# Reading the face of a phage adapter protein

What does a binder meet when it settles on this protein? The target is a phage head-tail adapter protein from Bacillaceae, a type of protein that helps join a phage's head to its tail. The binder covers a surface of mixed character. One target helix offers the greasy residues V8, L11, V12, A15 and L16, with the charged K14 among them. Beside it lie M80 and the prolines P82 and P83, then a polar loop, N112 and N113, that ends in P114 and Y115. Two charges, E18 and K86, sit toward the edges.

Target: MRLPSEQVIQLVNKALRETFNDGILIYGQNKTKLSNTKKQIGKEFTQEGTLAFSELSAREQDYSFVDAMSRTLDLKLKTMYPPVLKGKLSNDYTVRIDNVEYNTVKIDRDPNNPYLYWYLQRVGVVNE

The binder is a 63-residue bundle of three helices, and its second helix does most of the touching.

Starting binder: SDELKAILNYAVEQLDFESQANNVIYSIYYDLKKDGLIDISDEEFEKIKKEVMKGFRERIANQ

Predicted starting complex, target first:
């Protein structure tokens, strides 16, 4: 394999040190299943992708924002911003981490860096 | 390009998890674009990423 210049090697080493090591999230959407009589009979989770994340400490303003929506902030996560999500940042994503399901309160894009900040509220343990 | 593909293969060769490899690839891509070292479309990048990830999966499968 041909190695790149010193500048590029240093950039690669930086990326390797910045790998998000706190876990892997699965994001997707739950759709309500309805019977032929239009009664709710369950949910179906459709996985759209996975991302490695870093867990962040929430700030006072993060709690205030989520509290104003009458919701609970259980996790604040940072991930890379994959190009496939451009134009698709939706607040109705469902996230799964280690068989625990979360609803997305908010996804923010960092204005200066290719990061997403995920604000999650715990729903419960995923049943099989 | 072949140069970006080589850089990305170099970066992921020590990684064992597909999601971590994808995140590292995104980080390198954005840093190279920000520094003006590459000027390719997101579409061209995704083609190169697919090729890098194919090789990554083959390496993991041969463990």
């Amino acid at each position: 394999m041909r190695l790149p210049s010193e500048q590029v090697i240093q950039l690669v080493n930086k990326a390797l040190r910045e790998t998000f090591n706190d876990g892997i999230l699965i994001y997707g959407q739950n759709k309500t299943k309805l019977s032929n009589t239009k009664k709710q009979i369950g949910k179906e989770f459709t996985q759209e992708g996975t991302l490695a994340f870093s867990e962040l400490s929430a700030r006072e303003q993060d709690y205030s924002f989520v509290d104003a929506m009458s919701r609970t902030l259980d996790l604040k996560l940072k991930t890379m911003y994959p190009p496939v999500l451009k134009g698709k940042l939706s607040n109705d994503y469902t996230v799964r981490i280690d068989n625990v399901e979360y609803n997305t309160v908010k996804i923010d894009r960092d204005p200066n860096n290719p990061y997403l900040y995920w604000y999650l509220q715990r729903v419960g343990v995923v049943n099989e | 390009s072949d140069e970006l593909k080589a850089i990305l293969n170099y970066a992921v060769e020590q990684l064992d998890f597909e999601s971590q490899a994808n995140n590292v690839i995104y980080s390198i891509y954005y840093d190279l674009k920000k520094d003006g070292l590459i000027d390719i479309s997101d579409e061209e990048f995704e083609k190169i990423k697919k090729e890098v990830m194919k090789g990554f999966r083959e390496r993991i499968a041969n463990q």

No laboratory measurement of binding supports what follows; structures and outcomes alike are computed. Each round changes the parent sequence, meaning the best design so far, and a replacement is kept only if the prediction improves.

## 1. V24Y

Problem: V24, on the binder's second helix, rests against A15 and L16 of the target helix. What happens if this modest side chain becomes a large aromatic one, V24Y?

Solution: A predicted loss, and the parent sequence stays. The model gives Y24 no dependable position, so there are no new contacts to read. A likely reason is size: tyrosine is far bulkier than valine, and the space beside A15 and L16 may not admit it.

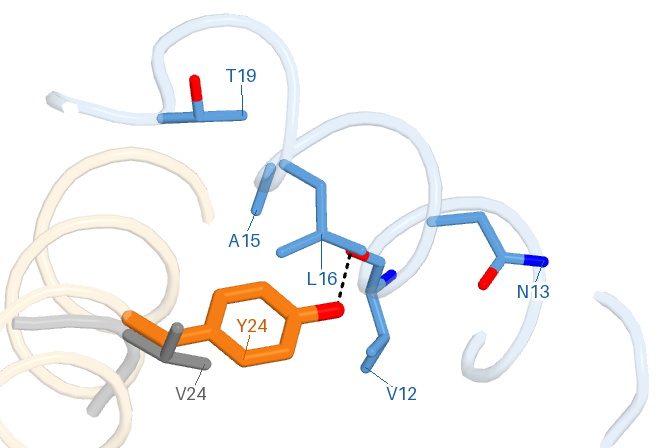
V24Y in close-up, with the old side chain gray, the new one orange and target residues V12, N13, A15, L16 and T19 blue. Each close-up shows one of several predicted models, with close polar atoms joined by dashes; a bond that most other predictions lack is treated as absent in the text.

## 2. I7A + Y26Q

Problem: Two binder residues change together. I7, on the first helix, touches the target's P4 and V8; Y26, on the second, lies against M80, P82 and P83. Can the interface spare both, as I7A + Y26Q?

Solution: Predicted affinity decreases sharply, so neither replacement is kept. Neither new side chain is placed reliably. Together they remove a good deal of nonpolar and aromatic surface facing greasy residues and prolines, which probably matters, but the pair cannot show which change costs more.

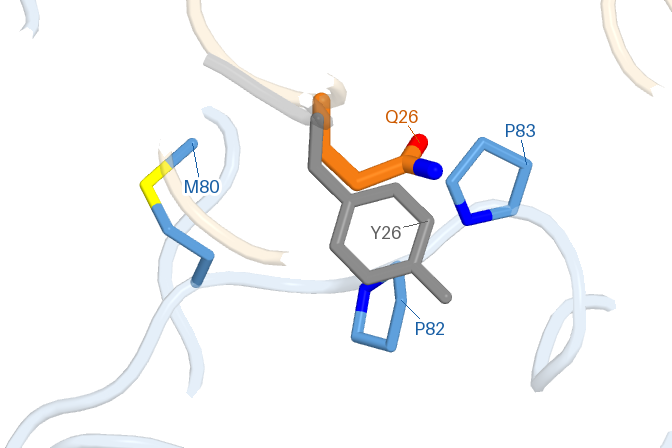
Y26Q in close-up, with target residues M80, P82 and P83.

## 3. L37I

Problem: L37 sits in the loop before the binder's third helix, where it touches only Q7 of the target. Does the branching of this side chain matter? Try L37I.

Solution: Hardly at all: the prediction is about level with the parent sequence, which is retained. I37 has no lasting contact with the target. The old contact was a single one at the rim, so little may have depended on it.

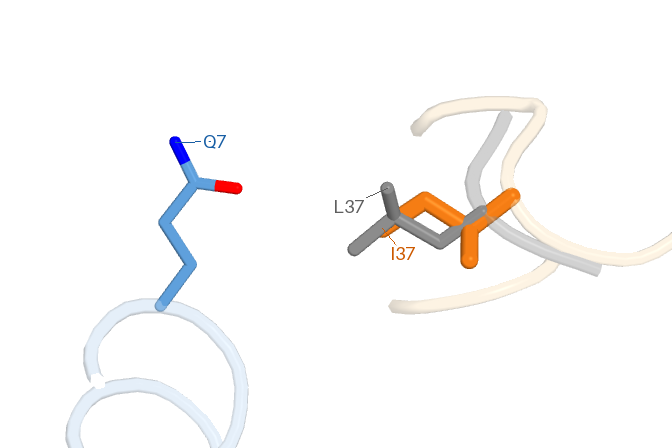
L37I in close-up, with target residue Q7.

## 4. V24I

Problem: Back to V24, still against the target's A15 and L16. If tyrosine is a big step up in size, what about a small one, V24I?

Solution: Another predicted loss; valine remains. The model cannot settle I24 with any certainty either. Isoleucine is only one carbon larger and just as greasy, so the result fits the idea that room, rather than greasiness, is limiting here.

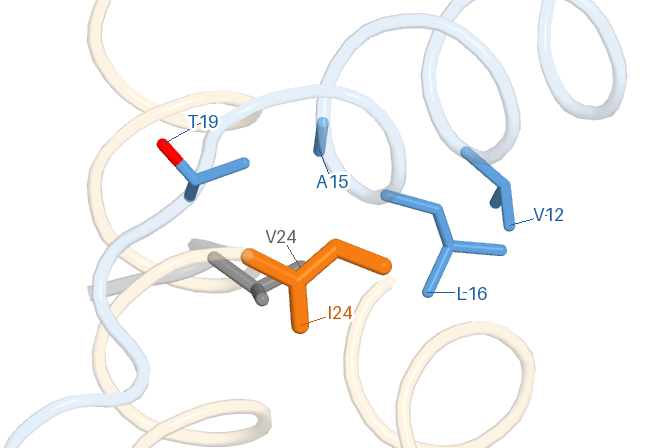
V24I in close-up, with target residues V12, A15, L16 and T19.

## 5. S27R

Problem: S27, midway along the second helix, touches only M80. Within reach of a longer side chain lie an acid, E18, and a base, K14. Which would win out for S27R?

Solution: A large predicted gain, and R27 joins the parent sequence. The arginine forms a salt bridge with the target's E18, hydrogen bonds to N113 and Y115, and contacts with A15 and P114. Nearby, the binder's Y30 gives up its hydrogen bond to the backbone of Y81 and its contact with P83, and meets N113 instead. The likely reason is that arginine's charge and reach satisfy polar groups serine could not, outweighing the like charge of K14 close by.

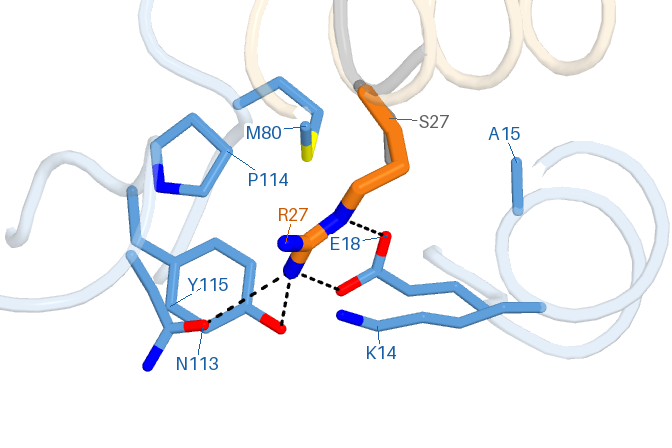
S27R in close-up, with target residues K14, A15, E18, M80, N113, P114 and Y115.

## 6. N23V + L32D

Problem: On the same helix, N23 touches M80 and L32 touches L11, both on the target. Suppose the polar residue turns greasy and the greasy one turns acidic: N23V + L32D?

Solution: Predicted affinity falls a long way, and the parent sequence is unchanged. Neither new residue has a trustworthy modelled position. An acid facing leucine L11 is a plausible culprit, since charge is poorly served by a greasy neighbor, yet N23V arrived with it and may share the blame.

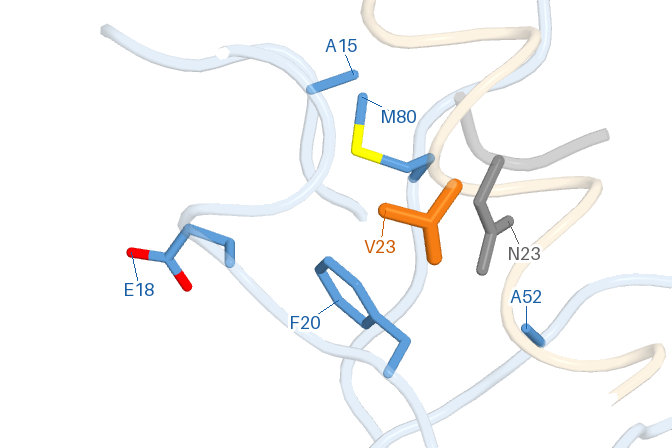
N23V in close-up, with target residues A15, E18, F20, A52 and M80.

## 7. A11V + R27S

Problem: A11, on the first helix, touches the target's V12. R27 holds E18, N113 and Y115 and also touches A15 and P114. What becomes of the design if A11 grows while R27 shrinks back to serine, A11V + R27S?

Solution: A steep predicted loss, so both are dropped. V11 still meets V12, but S27 keeps only A15. Contacts from Y10 to V12, N23 to M80 and I28 to A15 vanish too, while the binder's E18 and N22 pick up I24, and N22 also L51. Losing the arginine's charge likely explains much of this, as round 5 tested that position alone; the part played by A11V stays unknown.

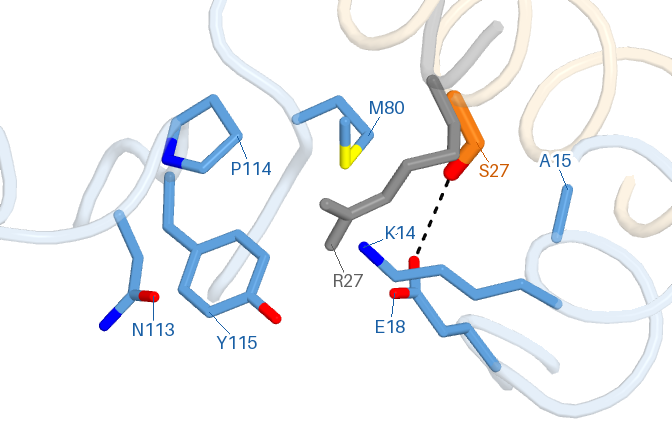
R27S in close-up, with target residues K14, A15, E18, M80, N113, P114 and Y115.

## 8. R27S + Y30W

Problem: Now R27 reverts to serine while Y30, which lies against the target's N113 and P114, becomes the largest aromatic. Could R27S + Y30W make up the difference?

Solution: It does not, by a wide predicted margin, and the parent sequence holds. S27 touches A15 and hydrogen-bonds to the target's E18. W30 meets Y81 and P114 and hydrogen-bonds to the backbone of Y81. Serine is neutral, so its bond to E18 probably replaces the salt bridge poorly. Whether tryptophan helps or harms cannot be separated out.

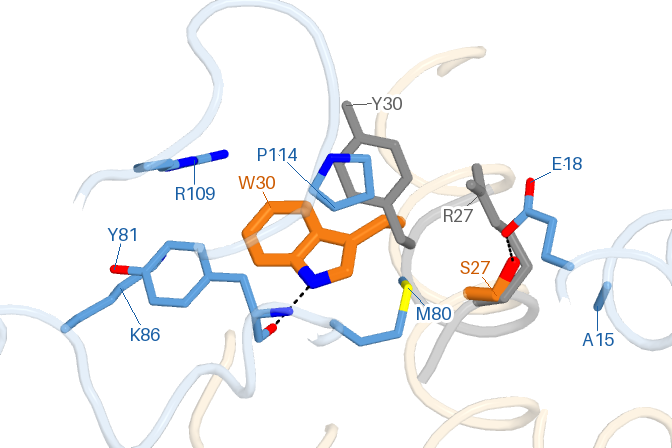
R27S and Y30W in close-up, with target residues A15, E18, M80, Y81, K86, R109 and P114.

## 9. V24A + Y30F

Problem: V24 touches A15 and L16; Y30 touches N113 and P114. This time the first side chain is trimmed and the second loses only its hydroxyl: V24A + Y30F. Is less enough?

Solution: Yes, a predicted gain, and both enter the parent sequence. A24 makes only light contact with A15, while F30 reaches N112, N113 and P114. Q14 of the binder now meets L16 and R27 also touches K14, though S19 leaves I24. Perhaps the smaller residue at 24 lets the helices sit more comfortably, but the two replacements came together and neither can claim the gain.

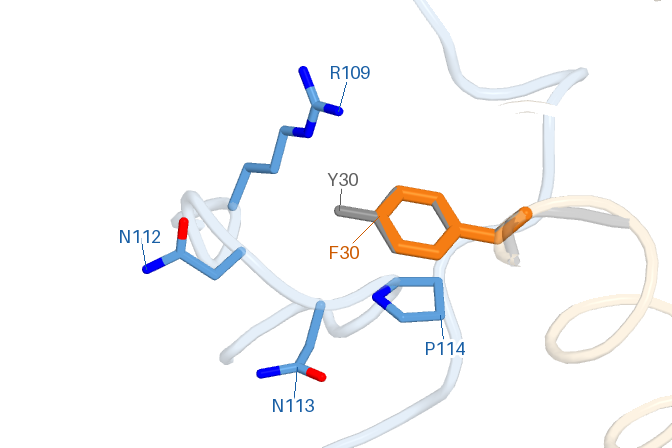
Y30F in close-up, with target residues R109, N112, N113 and P114.

## 10. I28L

Problem: I28 faces the target's L11, V12 and A15, the greasy middle of the helix. Leucine has the same atoms in a different arrangement. Can I28L matter?

Solution: It can: predicted affinity increases, and L28 is carried forward. The new side chain touches the same three residues, and L37 regains its contact with Q7. These contacts do not really explain the gain; a better fit of leucine's shape is possible, but only a guess.

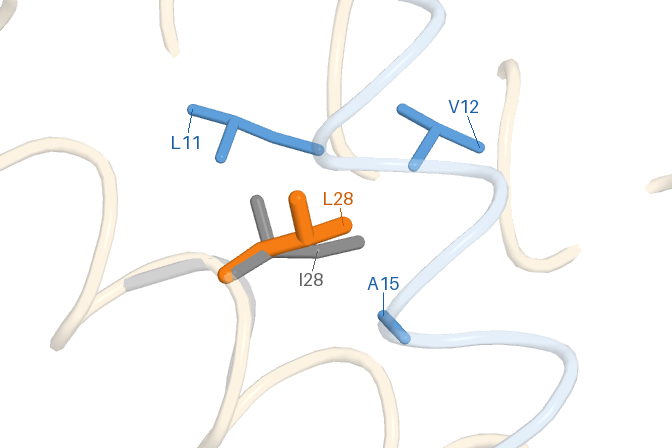
I28L in close-up, with target residues L11, V12 and A15.

## 11. N23D

Problem: N23 touches M80 of the target. N23D keeps the size nearly constant and adds a negative charge. Is the charge felt?

Solution: Not noticeably. The prediction barely moves, and the parent sequence keeps its asparagine. D23 touches F20 as well as M80, and A24 touches A15. With no charged partner among its contacts, the acid may find little to gain.

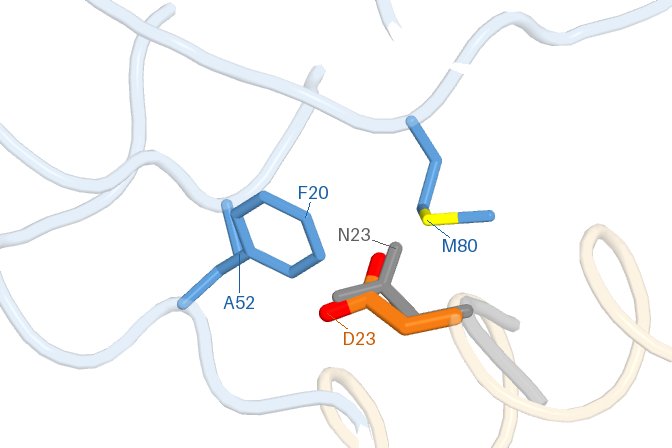
N23D in close-up, with target residues F20, A52 and M80.

## 12. N23L + F30K

Problem: N23 touches M80, and F30 lies over N112, N113 and P114. What if the first becomes greasy and the second a flexible base, N23L + F30K?

Solution: Predicted affinity drops heavily, and both are set aside. The model commits to no position for either residue. Lysine lacks the flat ring that phenylalanine lays on P114, a reasonable suspect, but N23L changed at the same time.

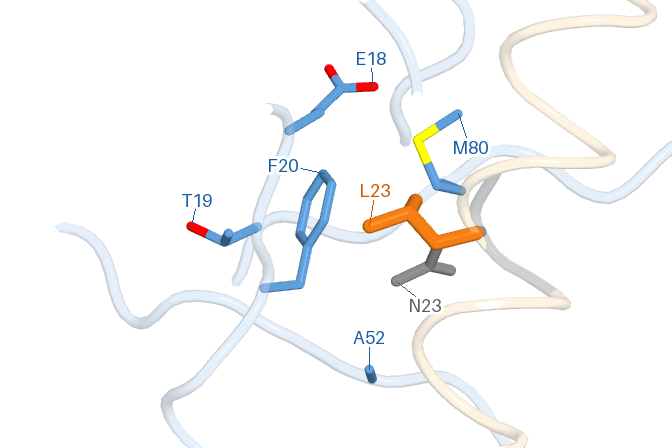
N23L in close-up, the variant laid onto the earlier design's pose, with target residues E18, T19, F20, A52 and M80.

## 13. R27Y

Problem: R27 has a salt bridge with the target's E18, hydrogen bonds to N113 and Y115, and K14 uncomfortably near. A tyrosine would end that clash of charges and still be large. Is R27Y a fair exchange?

Solution: Far from it: a large predicted loss, with arginine retained. Y27 touches plenty, namely K14, A15, E18, M80, P114 and Y115, and hydrogen-bonds to Y115. Yet the salt bridge and the bond to N113 are gone, as are contacts from Q14 to L16, L28 to A15 and L32 to L11. The number of neighbors seems to count for less than the positive charge facing E18.

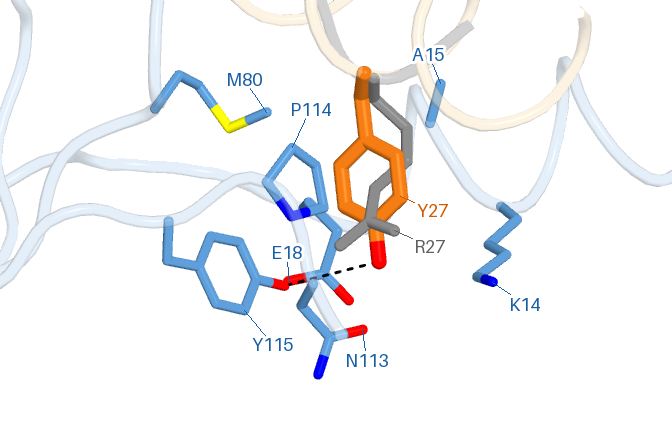
R27Y in close-up, with target residues K14, A15, E18, M80, N113, P114 and Y115.

## 14. Y10F + F30Y

Problem: Move one hydroxyl off and another on. Y10, on the first helix, touches P4 and V12; F30 touches N112, N113 and P114. How does Y10F + F30Y fare?

Solution: A predicted loss, so the parent sequence stands. F10 keeps both of its contacts. Y30 gains a hydrogen bond to the backbone of N112 and still touches N113 and P114, but R27 loses its bond to N113. That lost bond may outweigh the new one, though the pair leaves the cause open.

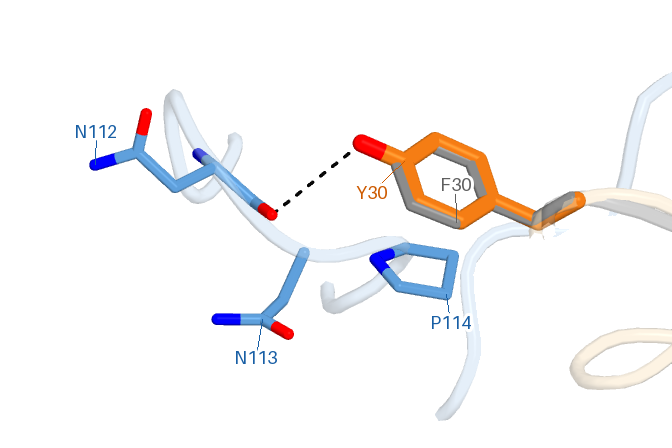
F30Y in close-up, with target residues N112, N113 and P114.

## 15. Q20D

Problem: Q20, near the start of the second helix, has no lasting contact with the target. Does adding a negative charge there, Q20D, register at all?

Solution: The outcome is essentially unchanged, and glutamine stays. D20 has no steady contact either, and a side chain away from the interface would be expected to have little influence.

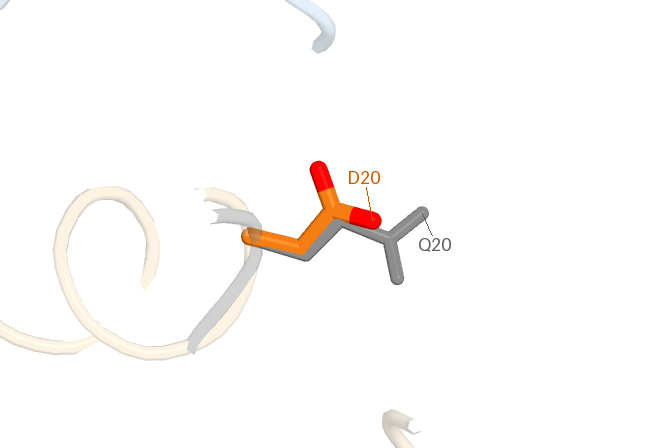
Q20D in close-up, where no target residue is close enough to be drawn.

## 16. D31S

Problem: D31 touches L11 and forms a salt bridge with the target's K14. Would a small, neutral, polar residue serve as well, D31S?

Solution: No; predicted affinity falls severely, and the aspartate is kept. S31 still touches L11 but has no salt bridge. N23 also loses M80, and R27 moves out of contact with K14, while the binder's E3 meets M1 and its E18 and S19 meet I24. The missing negative charge opposite K14 is the likeliest reason.

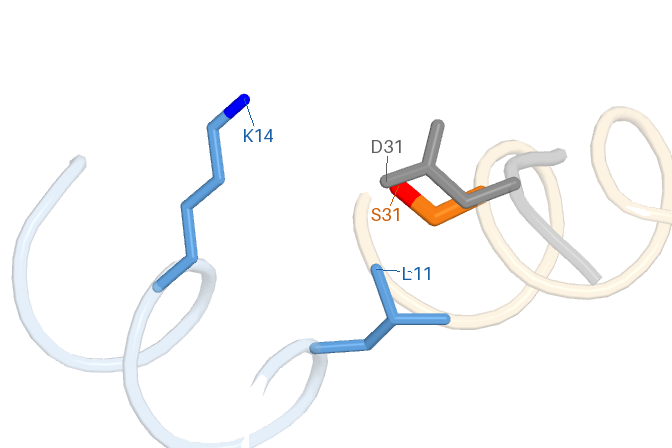
D31S in close-up, with target residues L11 and K14.

## 17. F30I + L32F

Problem: F30 covers N112, N113 and P114; L32 touches L11. Let the aromatic ring move two places along the helix, F30I + L32F. Does its address matter?

Solution: The prediction is a heavy loss, and the parent sequence survives. I30 keeps only P114, while F32 still meets L11. Y10 loses V12, Q14 loses L16, and R27 loses its bond to N113; S19 hydrogen-bonds to N21 and N23 touches F20. Losing the flat ring beside the loop probably hurts, but the larger residue at 32 may too.

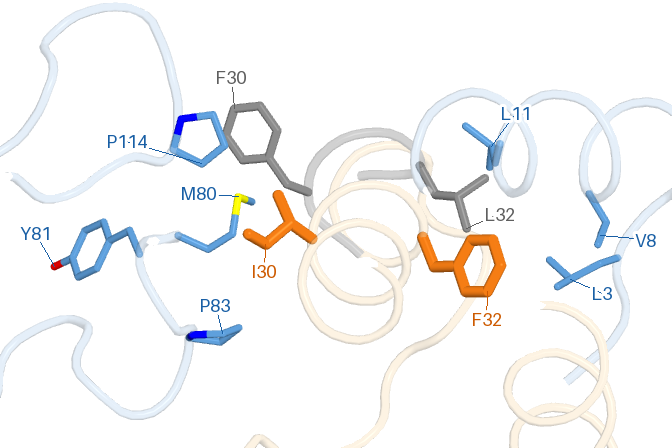
F30I and L32F in close-up, with target residues L3, V8, L11, M80, Y81, P83 and P114.

## What this target wants from a binder

The overall best is the parent sequence as it stood after round 10, carrying V24A + S27R + I28L + Y30F, with a large predicted gain over the start.

Final binder: SDELKAILNYAVEQLDFESQANNAIYRLYFDLKKDGLIDISDEEFEKIKKEVMKGFRERIANQ

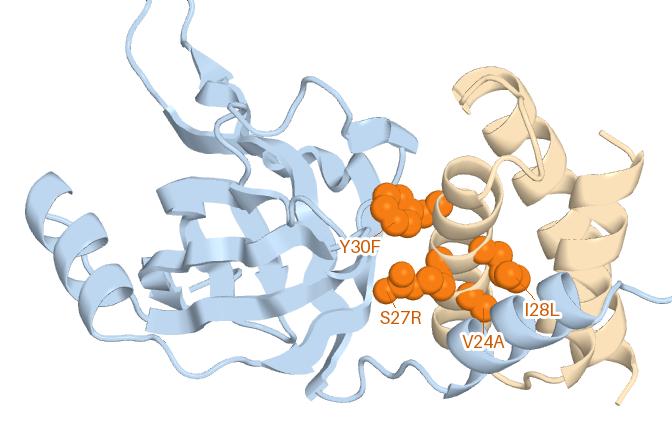
The whole final complex, target pale blue and binder pale orange, with the side chains that differ from the start as orange spheres.

The predictions favor a second helix that matches charge with charge and grease with grease. Position 27 has the clearest case: arginine, facing the target's E18 and N113, is preferred over serine and tyrosine. Position 31 wants an acid opposite K14. At 28, leucine is preferred over isoleucine against L11, V12 and A15.

Position 24 wants something small: tyrosine and isoleucine each fared worse than valine, and alanine appeared in a winning pair. Position 30 seems to suit phenylalanine beside N113 and P114, though every test there was paired. At 32, leucine looks the safe choice, since aspartate and phenylalanine both came in losing pairs.

I7 and Y26 together probably supply needed nonpolar surface over V8, M80 and the prolines. Position 23 accepts asparagine or aspartate; valine and leucine there remain under suspicion. Positions 20 and 37 tolerate the mild changes tried. D42 also pairs with K86, while F45 meets P83, but neither was tested.

What to avoid, then? The predictions warn against bulk at 24, against losing the charge at 27 or 31, and, less certainly, against placing a charge where the target offers only grease.